The target is the ATP synthase epsilon chain: MARQIHVEVVAVEEAIWAGDADMLVARTTEGELGVLAGHAPLLGQLKEPSEVRVKRPEGDLAWEVAGGFLSVGADGVTVLAESAQPTEPSR

The starting antibody Fv, numbered sequentially along each chain, is: VH: QVQLQQSGPRLVRPSQTLSLTCAISGDSDRNVVNIWSWIRQSPSRGLEWLGRTVYIGRWRNDYAVSVKSRITVNPDTSRNQFTLQLNSVTPEDTALYYCARVPIHLRNPSLKFEYWGQGTLVTVSS VL: QSALTQPASVSGSPGQSITISCTGTSSDPVDYNYVSWYQQHPDKAPKVLLYEVSKRPSGVSSRFSGSKSGNTASLTISGLQAEDQADYHCSSLANIFTFVFGGGTKLTVL

Computed backbone of the complex, before any changes:
Amino acid sequence: MARQIHVEVVAVEEAIWAGDADMLVARTTEGELGVLAGHAPLLGQLKEPSEVRVKRPEGDLAWEVAGGFLSVGADGVTVLAESAQPTEPSR
Amino acid sequence: QVQLQQSGPRLVRPSQTLSLTCAISGDSDRNVVNIWSWIRQSPSRGLEWLGRTVYIGRWRNDYAVSVKSRITVNPDTSRNQFTLQLNSVTPEDTALYYCARVPIHLRNPSLKFEYWGQGTLVTVSS
Amino acid sequence: QSALTQPASVSGSPGQSITISCTGTSSDPVDYNYVSWYQQHPDKAPKVLLYEVSKRPSGVSSRFSGSKSGNTASLTISGLQAEDQADYHCSSLANIFTFVFGGGTKLTVL
């Protein structure tokens, strides 16, 4: 059974999206990474601008994000961005 | 200019709940995420971050492991303040308590405790 | 046990340079790119000197500089002056918007 991660994508003034995913792909100032279940704790500054992708059985989602952070912890993954605009997933 | 004004008791009995209030005044910028924190200081432990609340789509709390079972930090937006509750205190909780603010502009973030309350010395004893 | 360890005290003479270390352990996730330094004079709240290892807020003297190597961040004070006598605290992020402080360092100017 594929384990999923809980993802929250949040802008300053509003929750953008929350749900379970197989994988989150993001780009930080230190490089691109993919987050799966069991990923080690991580705090990274999101590259500006960058794409955050969420891979799911029911279909992939993506946002262009401006400013913010990616946090990976035991409870899941949080993307905090100043803005997050939906886009078509590039992969 | 943001100012933080603390209030609360200076003496608390062992096993009781320590409650402190931090009132917030002054203007803040748009698109600033504010981390509202409690920090304490004692000669034996130095500065000790206790916990915070922050609004990111919803209020989110997190606490230092050392106090996590006893602490609550609550926003009170109607009174423009936030509070600390620390349950079941012992003499080891005697300290100078600060509230503090980290203002974050997400396009150019700077994670620093820029604003501090005046401090409240709380003694826990019989 | 703090996740960040500082020397309890350091001393130096006016005009000299001194360095205060802030060393993490491997037991907690601490992001050494977000180390901050605070100066605290007696009976005062701490005041930020540096953030993100080496950045200075407006109004902080260039005599204060910071660096990191591995799991150790360093605050260097050059041209030591009497008013630099204070307590110095390091801090860093342990998780998204959670923090940890070092134990503090008392600087004595001789």

All structures and binding effects described here are computed; none is measured.

## Variant 1: heavy G57P

Heavy G57, in CDR-H2, only grazes target V10 and A15. The G57P variant's affinity is estimated to be higher than that of the starting design.

The proline rests against target V10, E13, E14 and A15, while neighboring heavy I56 loses its contact with V10. The ring probably fills space that glycine leaves empty, and it may also stiffen the loop. This variant becomes the incumbent, the best design so far and the base for further mutations.

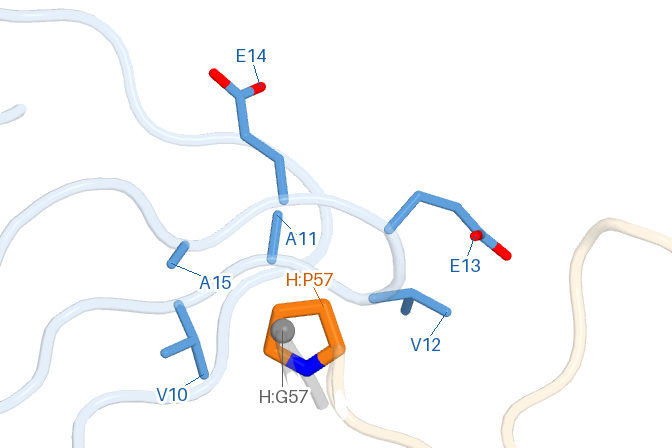
Heavy G57P beside target V10 through A15, with the old side chain in gray, the new one in orange and target residues in blue. The close-ups each come from a single predicted structure, whose polar contacts are dashed; only those that persist from model to model count as bonds in the text.

## Variant 2: heavy P57K and R60K

In CDR-H2, heavy P57 covers target V10 and E13 through A15, and heavy R60 forms a salt bridge with target E8. Placed in the incumbent, P57K and R60K shift predicted binding very unfavorably.

No reliable bound structure emerges. Although lysine complements the nearby glutamates in charge, it may fit poorly where the compact proline sits. The effects of the two mutations cannot be separated, and neither is kept.

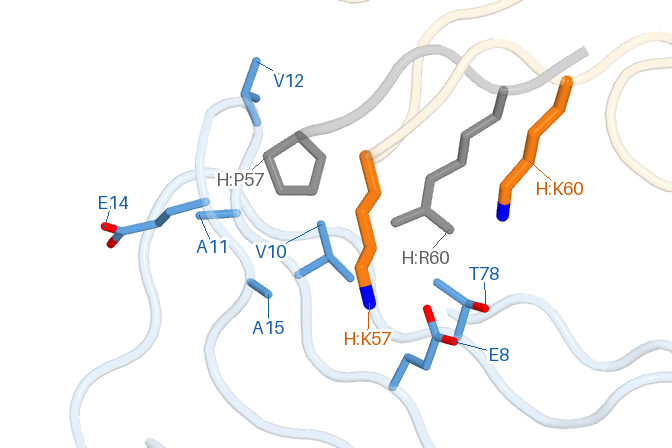
Heavy P57K and R60K with target E8, V10, A11, V12, E14, A15 and T78.

## Variant 3: heavy L106N and light N33K

Heavy L106, in CDR-H3, lies against target G68, F69, L80 and E82 and shares a backbone hydrogen bond with G68. Light N33, in CDR-L1, hydrogen-bonds to target E30. For this binder, heavy L106N with light N33K is predicted to hinder binding.

Both new residues make only marginal contact, and the binder shifts. Heavy V33 moves from target V12 to F69, while light L93 and F97 lose target L43 and L80, respectively. A polar amide on a largely nonpolar patch is a plausible cause, though the lost light-chain hydrogen bond may contribute. The incumbent stands.

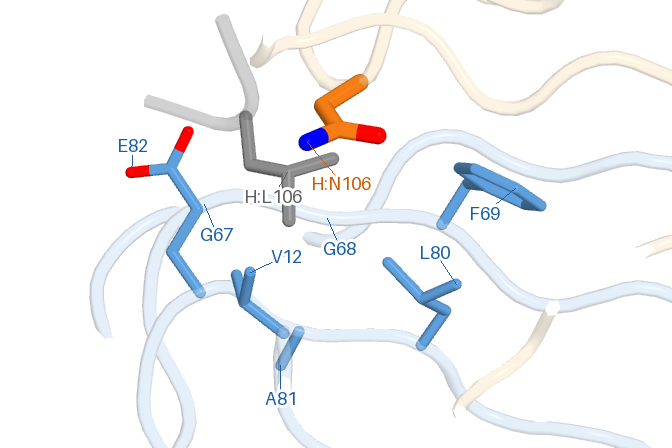
Heavy L106N with target V12, G67 through F69 and L80 through E82.

## Variant 4: heavy R58T

Heavy R58, in CDR-H2, forms a salt bridge with target E8. Applied to the incumbent, R58T is computed to be roughly binding-neutral.

Threonine makes no lasting contact with the target. This salt bridge therefore appears dispensable, perhaps because heavy R60 pairs with the same glutamate. The incumbent retains R58.

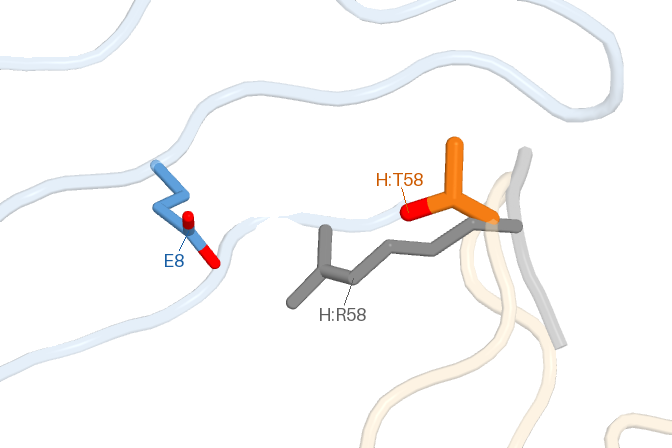
Heavy R58T with target E8.

## Variant 5: heavy P57R

Heavy P57R replaces the proline that lies against target V10, E13, E14 and A15. Relative to the incumbent, predicted affinity decreases sharply.

The complex cannot be modelled with confidence. As with the lysine in variant 2, nearby acidic residues are not enough to make a positive side chain suitable. The site seems to favor the compact shape or restricted backbone of proline, which stays.

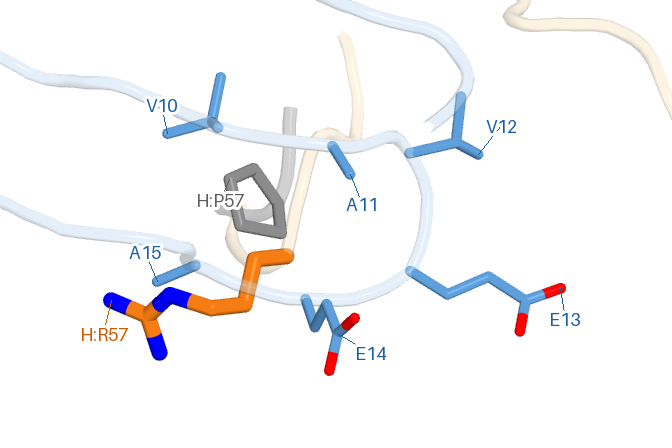
Heavy P57R with target V10 through A15.

## Variant 6: heavy P57G and R60L

Heavy P57G restores glycine beside target V10 and E13 through A15, while heavy R60L replaces an arginine paired with target E8. This variant's affinity is estimated to be lower than the incumbent's.

Glycine only brushes target V10 and E13, and leucine finds no stable partner. Elsewhere, heavy Y55 gains contact with target E13, and light Y34 replaces light L93 on target L43. Variant 1 suggests that removing the proline accounts for some of the decline, leaving the cost of R60L uncertain. Neither mutation is retained.

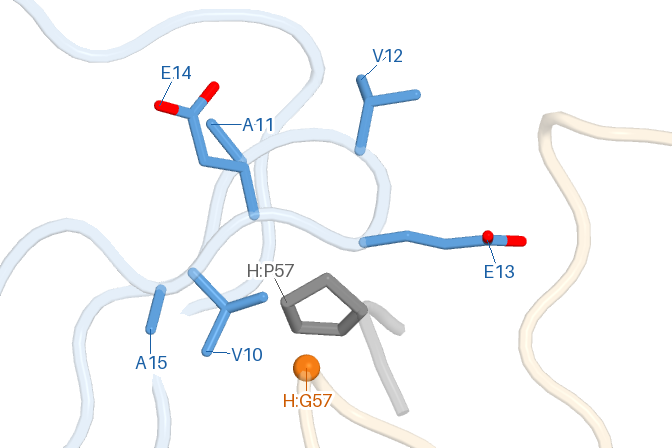
Heavy P57G with target V10 through A15.

## Variant 7: heavy R60Y and light N95L

Heavy R60 pairs with target E8, whereas light N95, in CDR-L3, has no persistent target contact. Introduced together into the incumbent, heavy R60Y and light N95L cause a large unfavorable shift in computed binding.

The variant has no dependable binding pose, so contacts cannot show which mutation is responsible. The heavy-chain change is the likelier cause because it replaces an engaged, charged residue with an aromatic ring. The incumbent is unchanged.

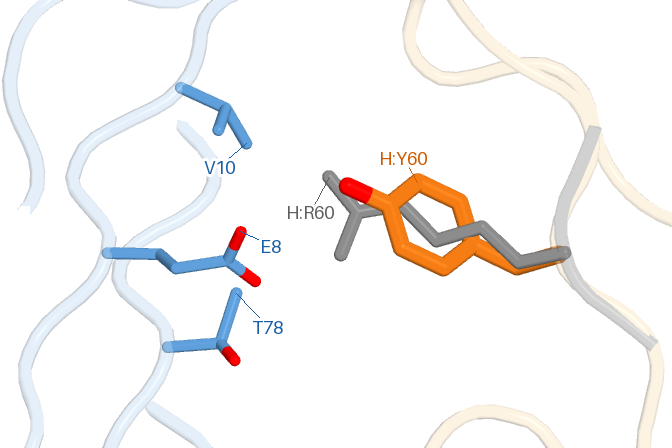
Heavy R60Y with target E8, V10 and T78, the variant overlaid on the earlier design's pose.

## Variant 8: heavy R60Y

Here heavy R60Y alone replaces the arginine that pairs with target E8. The mutation is predicted to hinder binding severely.

Again the binder cannot be placed reliably. R60Y is thus sufficient for a decline like that of variant 7, and the effect of light N95L remains unknown. Loss of the salt bridge may not be the whole explanation, since the variant carrying heavy R60L still adopts a pose. The rigid tyrosine ring may also be difficult to accommodate. Arginine is retained.

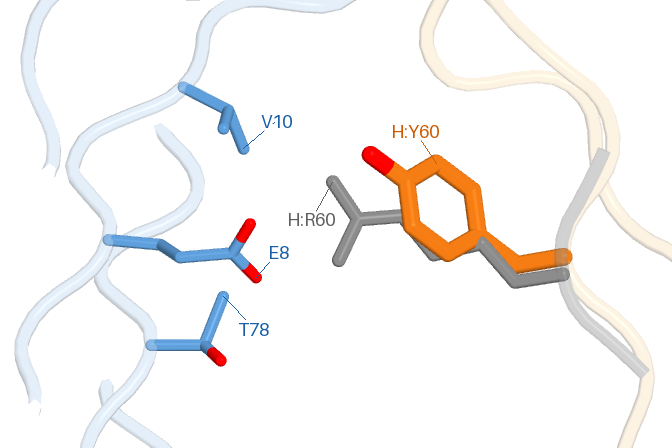
Heavy R60Y superposed on the earlier design's pose, with target E8, V10 and T78.

## Variant 9: heavy L111V and light F97R

Heavy L111, in CDR-H3, makes no consistent target contact, while light F97, in CDR-L3, sits against target F69 and L80. Applied to the incumbent, heavy L111V with light F97R strongly disfavors modelled binding.

No trustworthy arrangement of the complex is found. Placing a charged arginine against hydrophobic residues is probably costly, although the branched valine could also disturb CDR-H3. Both mutations are set aside.

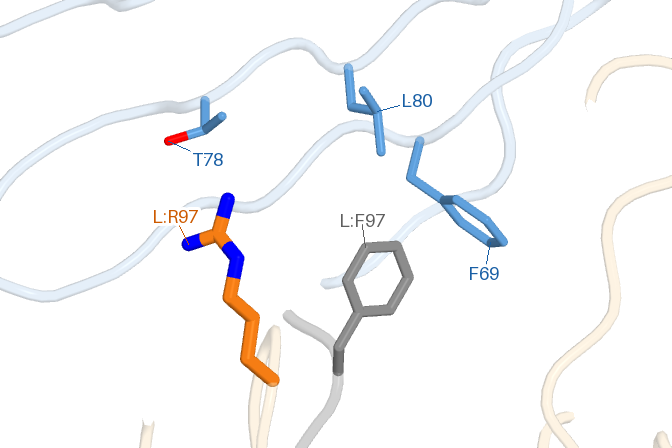
Light F97R with target F69, T78 and L80, the variant overlaid on the earlier design's pose.

## Variant 10: heavy P109D

Heavy P109, in CDR-H3, contacts target Q45 and F69. Following P109D, predicted affinity decreases relative to the incumbent.

Aspartate keeps the contact with target F69 but loses Q45. A carboxylate is probably a poorer partner for the aromatic ring, and the loop may lose some rigidity. The proline stays.

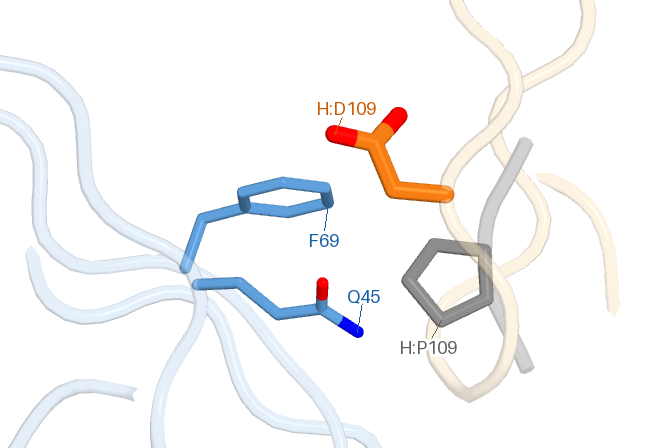
Heavy P109D with target Q45 and F69.

## Variant 11: heavy R60K and L106K

Heavy R60 pairs with target E8, and heavy L106 covers target G68, F69, L80 and E82. With lysine at both positions, affinity is estimated to be lower than that of the incumbent.

Heavy K60 preserves the salt bridge, but heavy K106 only skims target V12, G68 and F69 and loses the backbone hydrogen bond to G68. The pose shifts, with heavy R107 gaining contacts to target Q45 and G67 and heavy R58 losing target E8. Together with variant 3, this suggests that heavy position 106 prefers a nonpolar side chain, though neither variant isolates the effect. The incumbent stands.

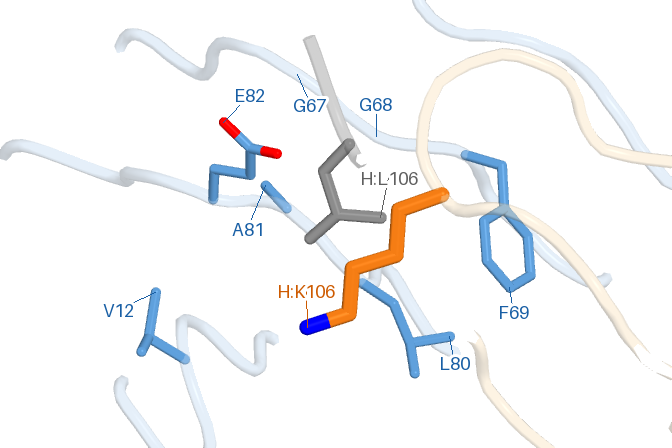
Heavy L106K with target V12, G67 through F69 and L80 through E82.

## Variant 12: heavy Y55F

Heavy Y55, in CDR-H2, makes glancing contact with target V12 and E13. Placed in the incumbent, Y55F leaves predicted binding about where it was.

Phenylalanine lightly touches target V12 alone. The tyrosine hydroxyl appears to contribute little at this loosely engaged position, and the mutation is not carried forward.

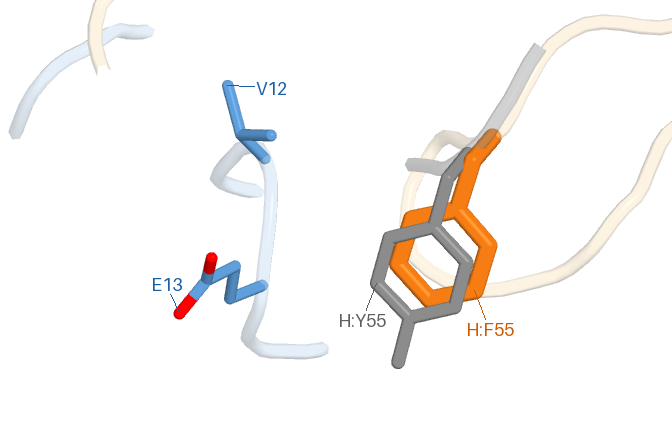
Heavy Y55F with target V12 and E13.

## Variant 13: light Y34F and N95D

Light Y34, in CDR-L1, brushes target L43, G44, Q45 and F69, while light N95 has no regular partner on the target. For this binder, Y34F with N95D is predicted to help binding.

Light F34 settles against target L42 and L43, and light D95 hydrogen-bonds to the backbone of target A74. The heavy chain adjusts as well: R107 gains a backbone hydrogen bond to target Q45, L106 loses its bond to target G68, V33 moves from target V12 to L80, and I56 moves from target L80 to V10.

Removing the hydroxyl may let the ring sit more closely against the leucines, and aspartate is a good acceptor for a backbone amide. Neither mutation can be credited alone. Both are carried forward in the new incumbent.

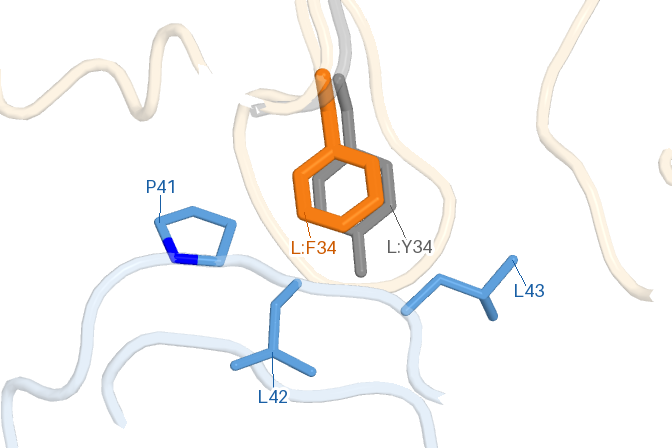
Light Y34F with target P41, L42 and L43, the old binder overlaid on the new pose.

## Variant 14: light D31N

Light D31, in CDR-L1, makes slight contact with target A40 and P41. Applied to the new incumbent, D31N disfavors computed binding.

Asparagine lies against target L43 and hydrogen-bonds to its backbone, but the binder shifts. Among other rearrangements, heavy L106 exchanges target F69 for V12, and heavy R107 loses its hydrogen bond to target Q45. The local gain may be outweighed by a poorer fit of CDR-H3. Aspartate is retained.

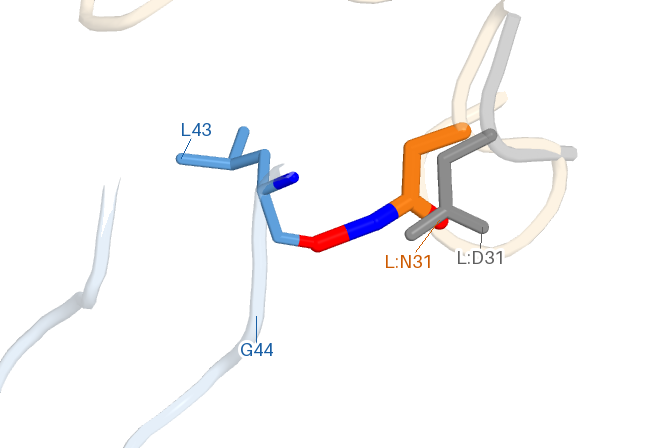
Light D31N with target L43 and G44, the old binder overlaid on the new pose.

## Variant 15: heavy L106I

In the incumbent, heavy L106 rests on target F69 and L80. Following L106I, predicted affinity increases.

Isoleucine contacts target G68 and L80, while heavy V33 loses target L80 and heavy I56 loses target V10. These contacts do not readily explain the gain. Unlike asparagine and lysine, isoleucine keeps the position hydrophobic, and its branching near the backbone may suit the loop better than that of leucine. The mutation is kept.

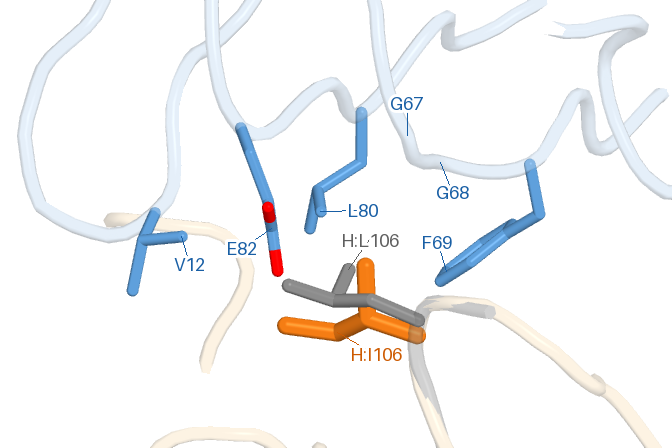
Heavy L106I with target V12, G67, G68, F69, L80 and E82.

## The resulting design and the target's preferences

Variant 15 is the best design overall, combining heavy G57P and L106I with light Y34F and N95D. Its predicted binding is far better than that of the starting design, and its interface is modelled with confidence.

Its sequence is: VH: QVQLQQSGPRLVRPSQTLSLTCAISGDSDRNVVNIWSWIRQSPSRGLEWLGRTVYIPRWRNDYAVSVKSRITVNPDTSRNQFTLQLNSVTPEDTALYYCARVPIHIRNPSLKFEYWGQGTLVTVSS VL: QSALTQPASVSGSPGQSITISCTGTSSDPVDYNFVSWYQQHPDKAPKVLLYEVSKRPSGVSSRFSGSKSGNTASLTISGLQAEDQADYHCSSLADIFTFVFGGGTKLTVL

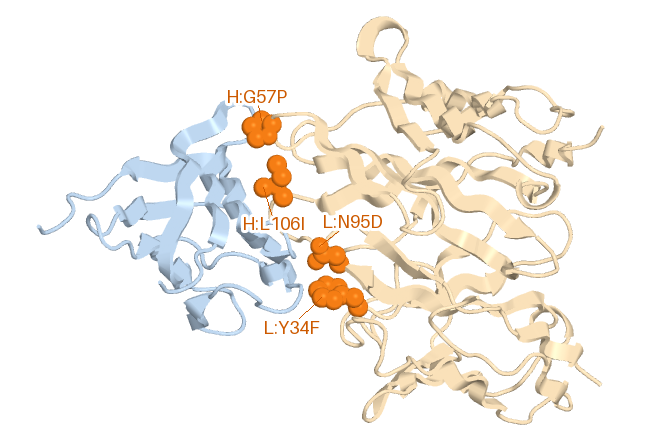
The whole final complex, with the target in pale blue, the binder in pale orange and side chains that differ from the start as orange spheres.

The predictions favor nonpolar coverage of the target strands carrying L42, L43, F69 and L80. Heavy I104, I106, P109 and L111 provide it together with light F34. Nearby, light I96 and F97 cover target S71 through G73. Proline is the preferred residue among those tried at heavy position 57, against target V10 and E13 through A15.

Polar contacts complete the modelled interface. Heavy R60 pairs with target E8, heavy R107 with target E48 and E82, and light D95 with the backbone of target A74. Of these binder positions, only heavy 60 is varied alone. The heavy R58 salt bridge and the heavy Y55 hydroxyl appear to matter little.

The predictions argue against long, positive side chains at heavy 57, tyrosine at heavy 60, aspartate at heavy 109 and asparagine at light 31. Less directly, paired mutations argue against polar or charged residues at heavy 106 and arginine at light 97. Overall, they favor closely fitting nonpolar side chains on the hydrophobic surface, with charges placed where they have a specific partner.